The target is a STAS domain-containing protein from the bacterium Salipiger, and the sequence used here may be just one domain of it. The binding site is a mostly helical surface, with nonpolar side chains bordered by polar and charged ones.

Target sequence: MTDVHFHALEPARNRNGEDALVPFLLGARHLPVTISARDVGRLDSHRLQILLVAQKQWASEGIAFQLTDANDTFRAGLERLGLAPDHFDKDPLQ

Starting design, a 91-residue minibinder: SKEEKKVDEALKNLAKKKKSKSLYDQLKDLIKYVLRDEKDEKFKEELVKVIEKSEDKSPKEAKLIIAKFLKEKVKDPDAIEVIELMPQLVQ

Folding the sequences together gives this model.
């Protein structure tokens, strides 16, 4: 039975060391992941860099890394931080 | 910057020797992020030497060596967390 590891991004970065993104990624190493941006209220540069590192690592391993439910706030955050608003829409394996 | 160009060239040479474009892609963006606020050109010169020394290592070990060096020199806690993620993901 194949499990898809799923994580919903929190609305904003948790600065007190309790942000769940890094622990999620470490627990899902070498496994396909889906990350939802549905709840994002503000995309910070820190979480963006974590997502970029993970995207490239998963791509280098040939494993699916999918971001879903990108809302207008998430896409505006990408633009503010210097990326195309559809940066995560494409699977880097393709 | 002159030293930033040397870092980029060292990364290209490492990736070419390892026949791994993904190694360049992974390290380039990490290093660009880490160096975004770095003003110490001596740090960049030391990084070039570390990259060159990693040419004798596997791609996995090269990433670990470079990440270890970056972590030891960088003080920004946000940058440290990003640097640490790369070697942790490969374990």
């Amino acid at each position: 039975m194949t499990d898809v590891h799923f994580h919903a991004l929190e609305p904003a970065r948790n600065r007190n060391g309790e942000d769940a993104l890094v622990p999620f990624l470490l627990g899902a190493r070498h496994l396909p992941v889906t990350i939802s941006a549905r709840d994002v209220g503000r995309l910070d540069s820190h979480r963006l860099q974590i997502l970029l590192v993970a995207q490239k690592q998963w791509a280098s391993e040939g494993i699916a890394f999918q971001l879903t439910d990108a809302n207008d706030t998430f896409r505006a955050g990408l633009e503010r931080l210097g990326l195309a608003p559809d940066h995560f829409d494409k699977d880097p394996l393709q | 910057s002159k030293e930033e160009k040397k870092v980029d060239e060292a990364l290209k040479n490492l990736a070419k020797k390892k026949k791994s474009k993904s190694l360049y892609d992974q390290l380039k963006d990490l290093i660009k992020y880490v160096l975004r606020d770095e003003k110490d050109e001596k740090f960049k010169e030391e990084l070039v030497k570390v990259i060159e020394k990693s040419e004798d290592k596997s791609p996995k070990e090269a990433k670990l060596i470079i990440a270890k060096f970056l972590k030891e020199k960088v003080k920004d806690p946000d940058a440290i967390e990003v640097i640490e993620l790369m070697p942790q993901l490969v374990q």

Helix 5 of the binder runs from target R13 and H46, across V22, I50 and V53, to L26, R29 and W58. Helix 2 lies against target Q49 and K56. All structures and binding effects here are model predictions, so experiments might tell a different story.

## Three aromatic rings

What happens with E to F at position 81, L to Y at 85 and L to F at 89? Binder E81 hydrogen-bonds to target H46, L85 rests on target I50 and V53, and L89 meets target L25, R29, Q57 and W58. Predicted affinity decreases sharply. No reliable bound arrangement emerges, perhaps because the rings crowd the interface while a hydrogen bond is lost.

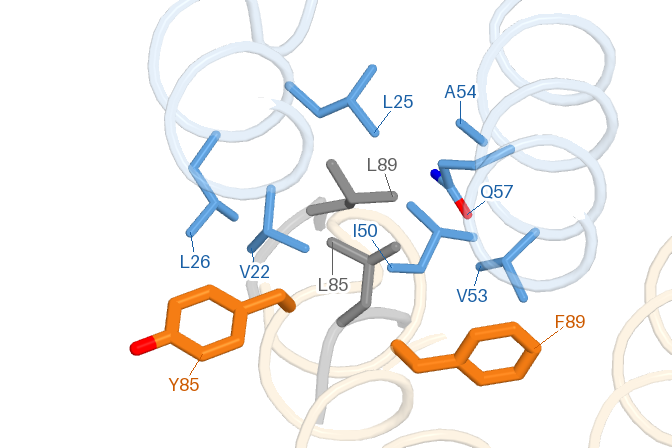
L to F at 89 and L to Y at 85, overlaid on the starting pose near target L25, I50 and V53, with old side chains gray, new ones orange and target residues blue. Throughout, dashed lines are the polar contacts of just the one model drawn; only those that persist from model to model count as bonds in the text.

## Around the rim

How about S to V at position 22, K to P at 39 and Q to K at 88? Binder S22 grazes target S60, K39 has no lasting partner, and Q88 touches target L26 and makes a backbone hydrogen bond with R29. The mutant ranks better and becomes the current lead, with all three substitutions carried forward. The valine settles against target S60, while the lysine keeps glutamine's contacts. Extra packing may contribute, though this mutant cannot apportion the credit.

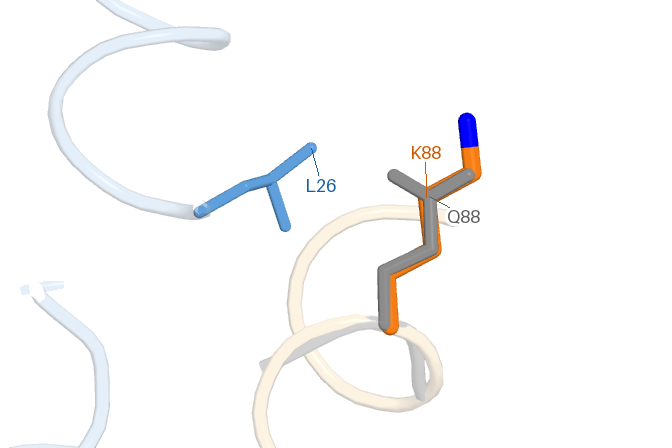
Q to K at 88, beside target L26.

## Along helix 5

Where do D to N at position 78, L to F at 85 and M to L at 86 take us? Binder D78 forms a salt bridge with target R13, L85 contacts target I50 and V53, and M86 skims target V53 and Q57. Together they are expected to hurt badly. Phenylalanine reaches more of the nonpolar patch, and leucine meets target V53, but asparagine trades the salt bridge for a hydrogen bond. The lost charge or the ring's bulk could be responsible.

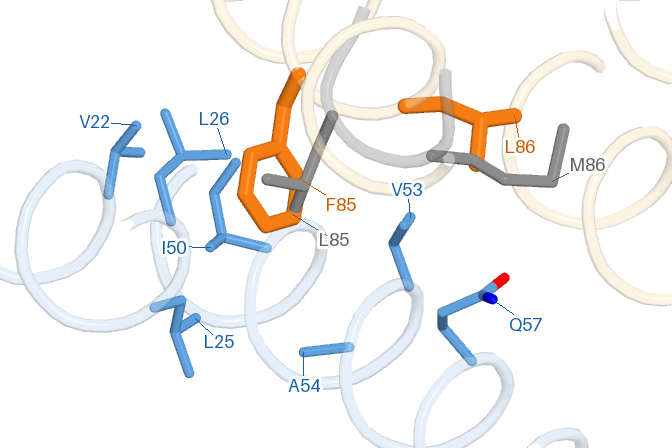
L to F at 85 and M to L at 86, near target L25, I50, V53 and Q57.

## Glutamine at 88

What does K to Q at position 88 do alone, given that the lysine contacts target L26 and R29? The mutant ranks worse. Glutamine keeps both contacts, so they offer no explanation, but the reversal suggests that lysine contributed to the earlier gain.

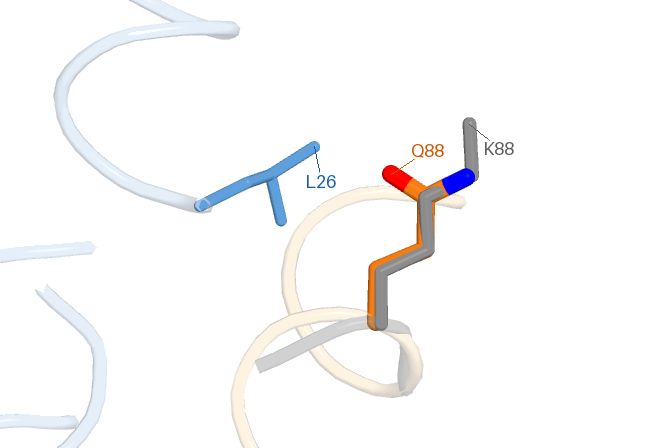
K to Q at 88, next to target L26.

## Charges and a branch

Now what of K to Q at position 63, L to I at 85 and K to E at 88? Binder K63 brushes target Q57 and S60, L85 sits on target I50 and V53, and K88 on target L26. The combination is predicted to be very harmful. Its placement on the target becomes uncertain. Isoleucine branches nearer the backbone than leucine and may fit poorly, but the charge changes could also matter.

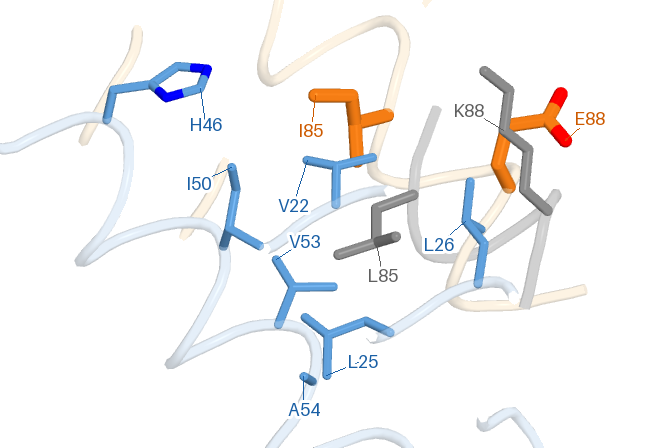
L to I at 85 and K to E at 88, near target V22, L26, I50 and V53.

## Leucine at 88

Binder K88 lies against the nonpolar L26 of the target, so how does K to L at position 88 fare? Predicted affinity decreases steeply, and the model finds no convincing docking. The position may need a polar tip facing water as well as a stem that touches the target.

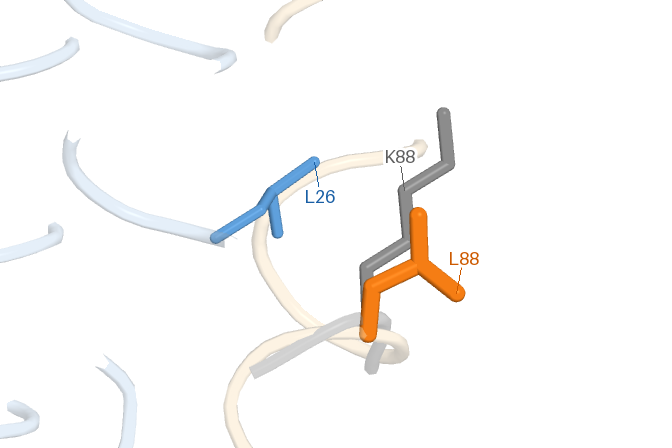
K to L at 88, alongside target L26.

## Reshaping the nonpolar face

What follows from V to T at position 82, L to A at 85 and L to I at 89? Binder V82 touches target Q49 and I50, L85 covers target I50 and V53, and L89 meets target L26, Q57 and W58. This mutant ranks far worse. Threonine hydrogen-bonds to target H46 as binder E81 loses that bond, alanine reaches only target V22, and isoleucine leaves target W58. The helix seems to shift, possibly because alanine leaves a gap.

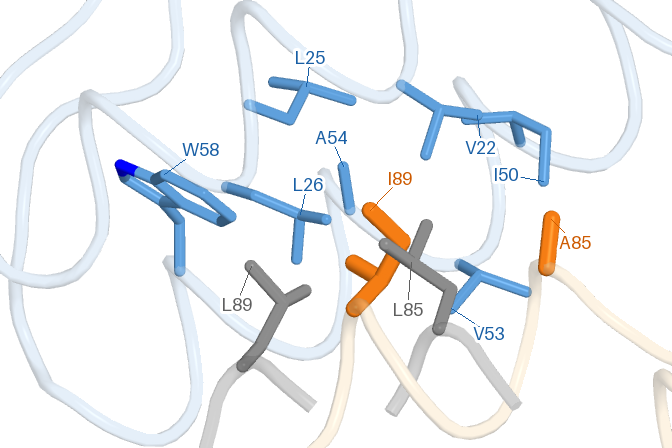
L to I at 89 and L to A at 85, among target V22, L26, V53 and W58.

## Arginine at 89

And L to R at position 89, where leucine nestles against target L26, Q57 and W58? It is expected to hurt greatly, and no dependable complex results. A positive charge is probably costly to bury in this largely nonpolar spot, especially near target R29.

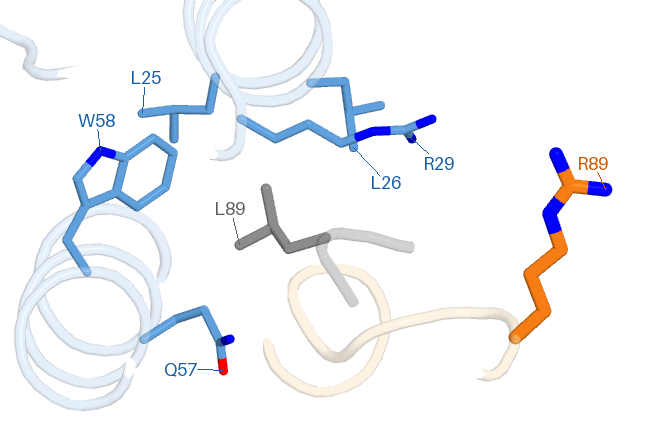
L to R at 89, overlaid on the lead's pose near target L26, R29 and W58.

## A proline in helix 4

Binder P59 makes no consistent contact with the target, so what comes of P to E at position 59? Predicted affinity increases, and this mutant is now the current lead. The glutamate has no steady partner either, but binder K63, a turn away, gains a hydrogen bond to target S60. The effect is probably indirect, through a small adjustment of helix 4.

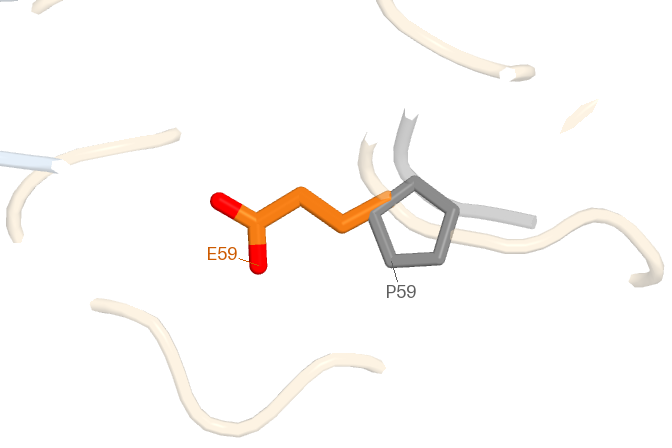
P to E at 59, with no target residue near enough to draw.

## Both contact helices

How does the design respond to Q to E at position 26, E to P at 81 and L to F at 89? Binder Q26 hydrogen-bonds to target Q57, E81 to target H46, and L89 leans on target L26 and W58. The set is predicted to be highly harmful, with no trustworthy binding geometry. Proline within a helix is a plausible culprit, since it removes a backbone hydrogen bond, but it is not tested alone.

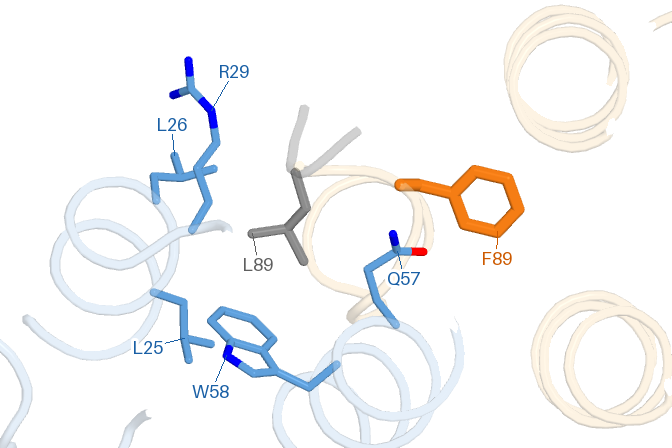
L to F at 89, overlaid on the lead's pose near target L25, L26 and W58.

## Moving a lysine

What if we combine V to K at position 22, L to F at 85 and K to Q at 88? Binder V22 contacts target A59 and S60, L85 target L26, I50 and V53, and K88 target L26. The mutant ranks much worse. Phenylalanine again spreads across the patch, while the new lysine hardly reaches target S60 and binder K63 loses its hydrogen bonds. The ring may be displacing the binder, though glutamine at 88 already carries a predicted cost.

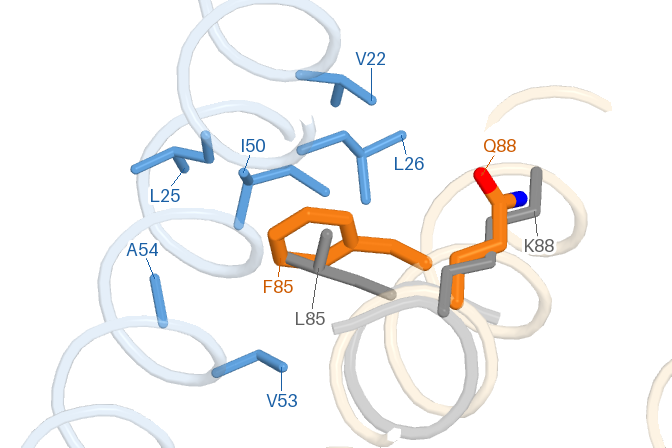
L to F at 85 and K to Q at 88, near target V22, L26, I50 and V53.

## Threonine at 86

Binder M86 only skims target V53 and Q57, so what is the effect of M to T at position 86? Predicted affinity decreases. Threonine skims the same residues, leaving the contacts uninformative. Its lower preference for helices is one possible cause.

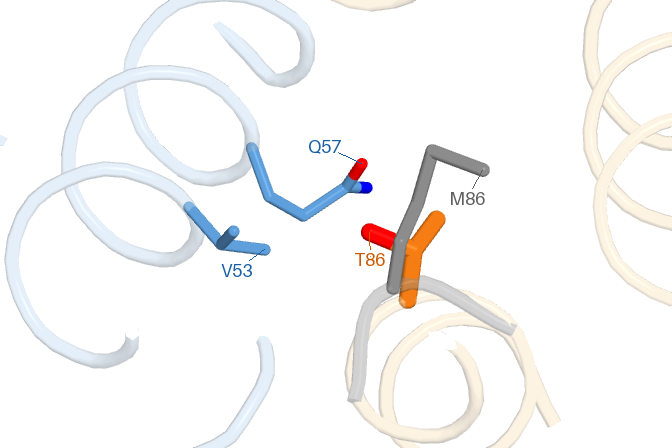
M to T at 86, facing target V53 and Q57.

## Helices 3 and 5

What do you expect from E to D at position 45, L to F at 85 and M to K at 86? Binder E45 has no regular target partner, L85 lies on target L26, I50 and V53, and M86 grazes target V53 and Q57. These substitutions are expected to hurt severely. The ring adds contacts and lysine hydrogen-bonds to target Q57, but binder D25 and Q26 lose their packing against target K56. Gains on helix 5 may come at the expense of helix 2.

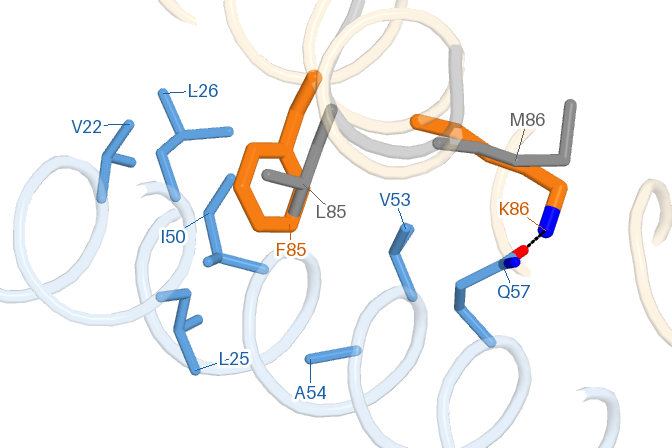
L to F at 85 and M to K at 86, near target L26, I50, V53 and Q57.

## Three nonpolar replacements

What about Q to M at position 26, I to L at 80 and P to I at 87? Binder Q26 rests on target K56 and hydrogen-bonds to Q57, while I80 and P87 have no sustained target contact. The trio is predicted to be helpful, and all three enter the current lead. Methionine lies across target V53, K56 and Q57, and binder V22 and D29 pick up target L93 and L52, respectively. Broader nonpolar packing is a likely reason, though removing a helical proline could also contribute.

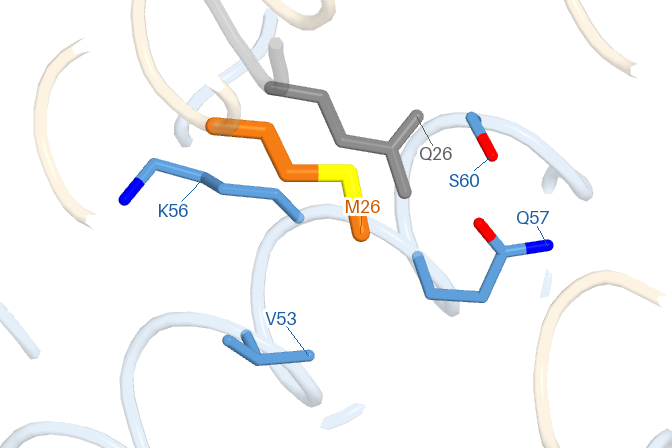
Q to M at 26, beside target V53, K56 and Q57.

## Three glutamines

How do M to Q at position 26, Y to Q at 33 and V to Q at 90 compare? Binder M26 covers target V53, K56 and Q57, Y33 contacts target S45 and Q49, and V90 brushes target R29 and Q57. Predicted affinity decreases greatly. The glutamines at 26 and 90 hydrogen-bond to target Q57, but helix 2 gives up packing on target S45, L52, V53 and L93. Exposed hydrogen bonds, which compete with water, probably repay little of that loss.

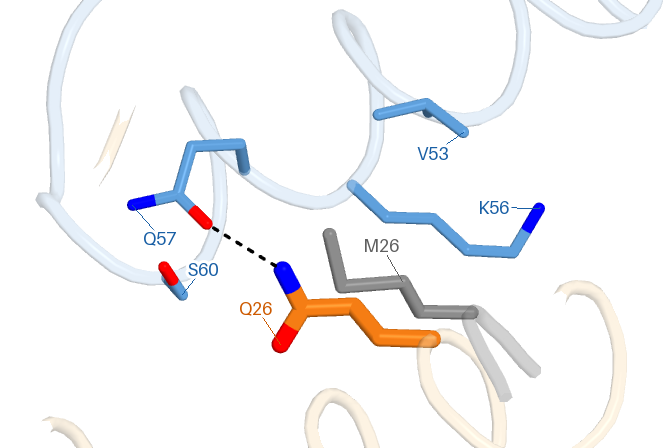
M to Q at 26, near target V53, K56 and Q57.

## Reversing a charge

What does K to E at position 88 do by itself, where lysine touches target L26 and has a backbone hydrogen bond with R29? The mutant ranks about the same, and the current lead keeps its lysine. Glutamate preserves both contacts. Set beside glutamine and leucine in earlier leads, this suggests that a long, charged side chain suits the position, whichever its sign.

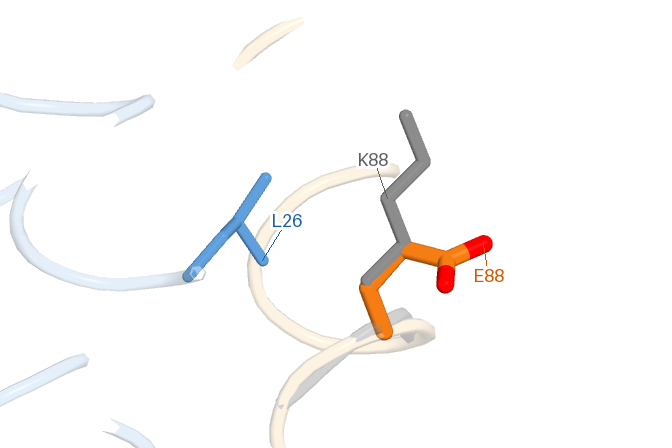
K to E at 88, by target L26.

## The other end of the site

Where do we land with Y to N at position 33, D to S at 78 and V to E at 82? Binder Y33 meets target S45 and Q49, D78 pairs with target R13, and V82 touches target Q49. The mutant ranks far below the current lead. Asparagine loses touch with the target, serine makes only a backbone hydrogen bond with target Q49, and glutamate lies on target Q49 and V53. Losing both the ring and the salt bridge plausibly loosens this end.

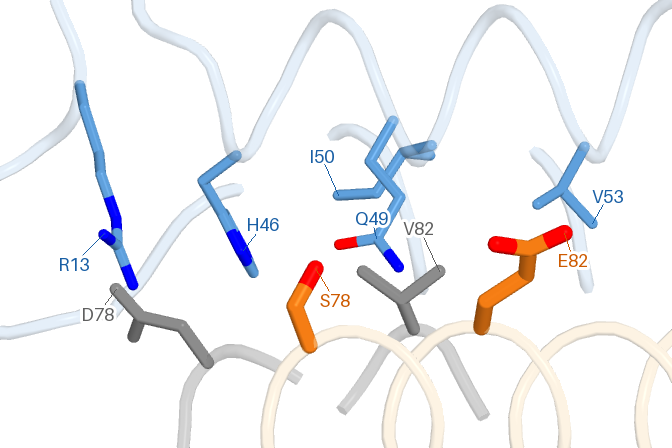
V to E at 82 and D to S at 78, near target R13, H46, Q49 and V53.

## Removing three charges

What results from E to Y at position 59, E to V at 81 and K to A at 88? Binder E59 grazes target S60, E81 hydrogen-bonds to target H46 but sits near the like-charged E18, and K88 contacts target L26 and R29. The changes are predicted to be strongly harmful. Tyrosine gains packing on target S60, but valine cannot keep the H46 bond and alanine hardly reaches its neighbours. Those losses may outweigh any relief from repulsion.

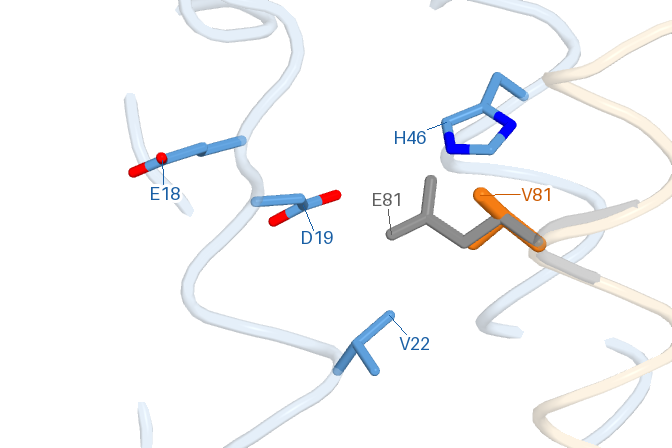
E to V at 81, near target E18, V22 and H46.

## Tyrosine at 90

Binder V90 makes only glancing contact with target R29 and Q57, so how does V to Y at position 90 turn out? Predicted affinity decreases substantially. Tyrosine presses against target Q57, while binder V22, D29 and K63 lose contacts with target L93, L52 and S60, respectively. The bulky ring appears to nudge the binder out of place.

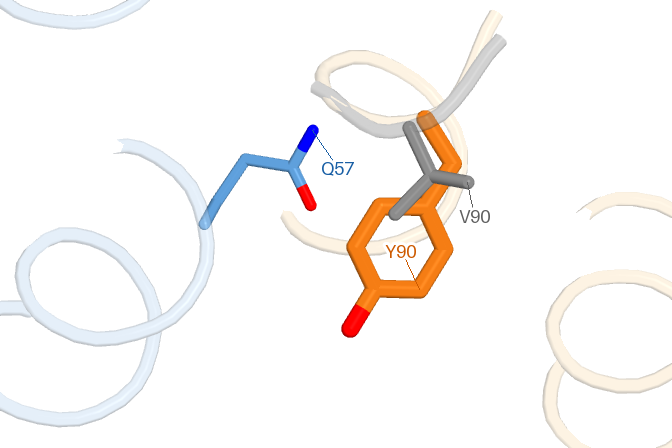
V to Y at 90, against target Q57.

## What this target wants

The best design overall is the mutant that introduced M26, L80 and I87, which also carries V22, P39, E59 and K88. It ranks far better than the start and has a confidently predicted interface.

Final design: SKEEKKVDEALKNLAKKKKSKVLYDMLKDLIKYVLRDEPDEKFKEELVKVIEKSEDKSEKEAKLIIAKFLKEKVKDPDALEVIELMIKLVQ

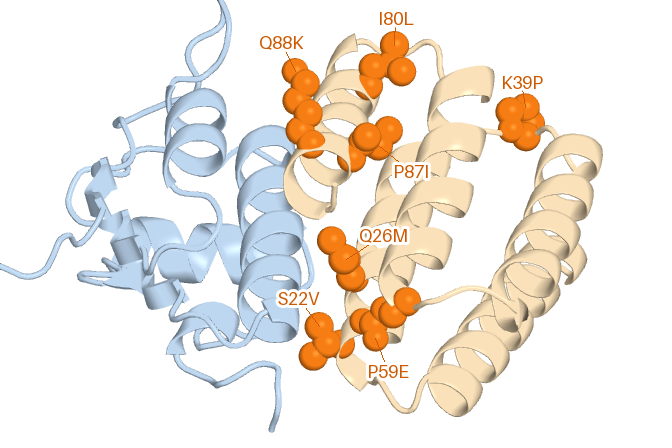
The final complex, with the target pale blue, the binder pale orange and side chains that differ from the start as orange spheres.

The predictions favor leucines at binder positions 85 and 89, covering target L26, I50 and W58. Every mutant that replaces either ranks far worse, although only arginine at 89 is tested alone. Nearby, they favor methionine over threonine at 86, valine over tyrosine at 90, and a long, charged residue at 88.

On helix 2, the favored design uses nonpolar V22 and M26 to pack around target K56, D29 to pair with its charge, and Y33 to cover target S45 and Q49. Binder D78 and E81 supply acidic partners for target R13 and H46, and K63 hydrogen-bonds to target Q57 and S60. Support for these comes from contacts and combined substitutions, whereas the preference for glutamate over proline at 59 is isolated.

The predictions argue against aromatic bulk on the contact face of helix 5, a buried charge at 89, a nonpolar residue at 88, and trading helix 2 packing for exposed hydrogen bonds. Extra contacts at one position are not expected to help when the rest of the interface pays for them.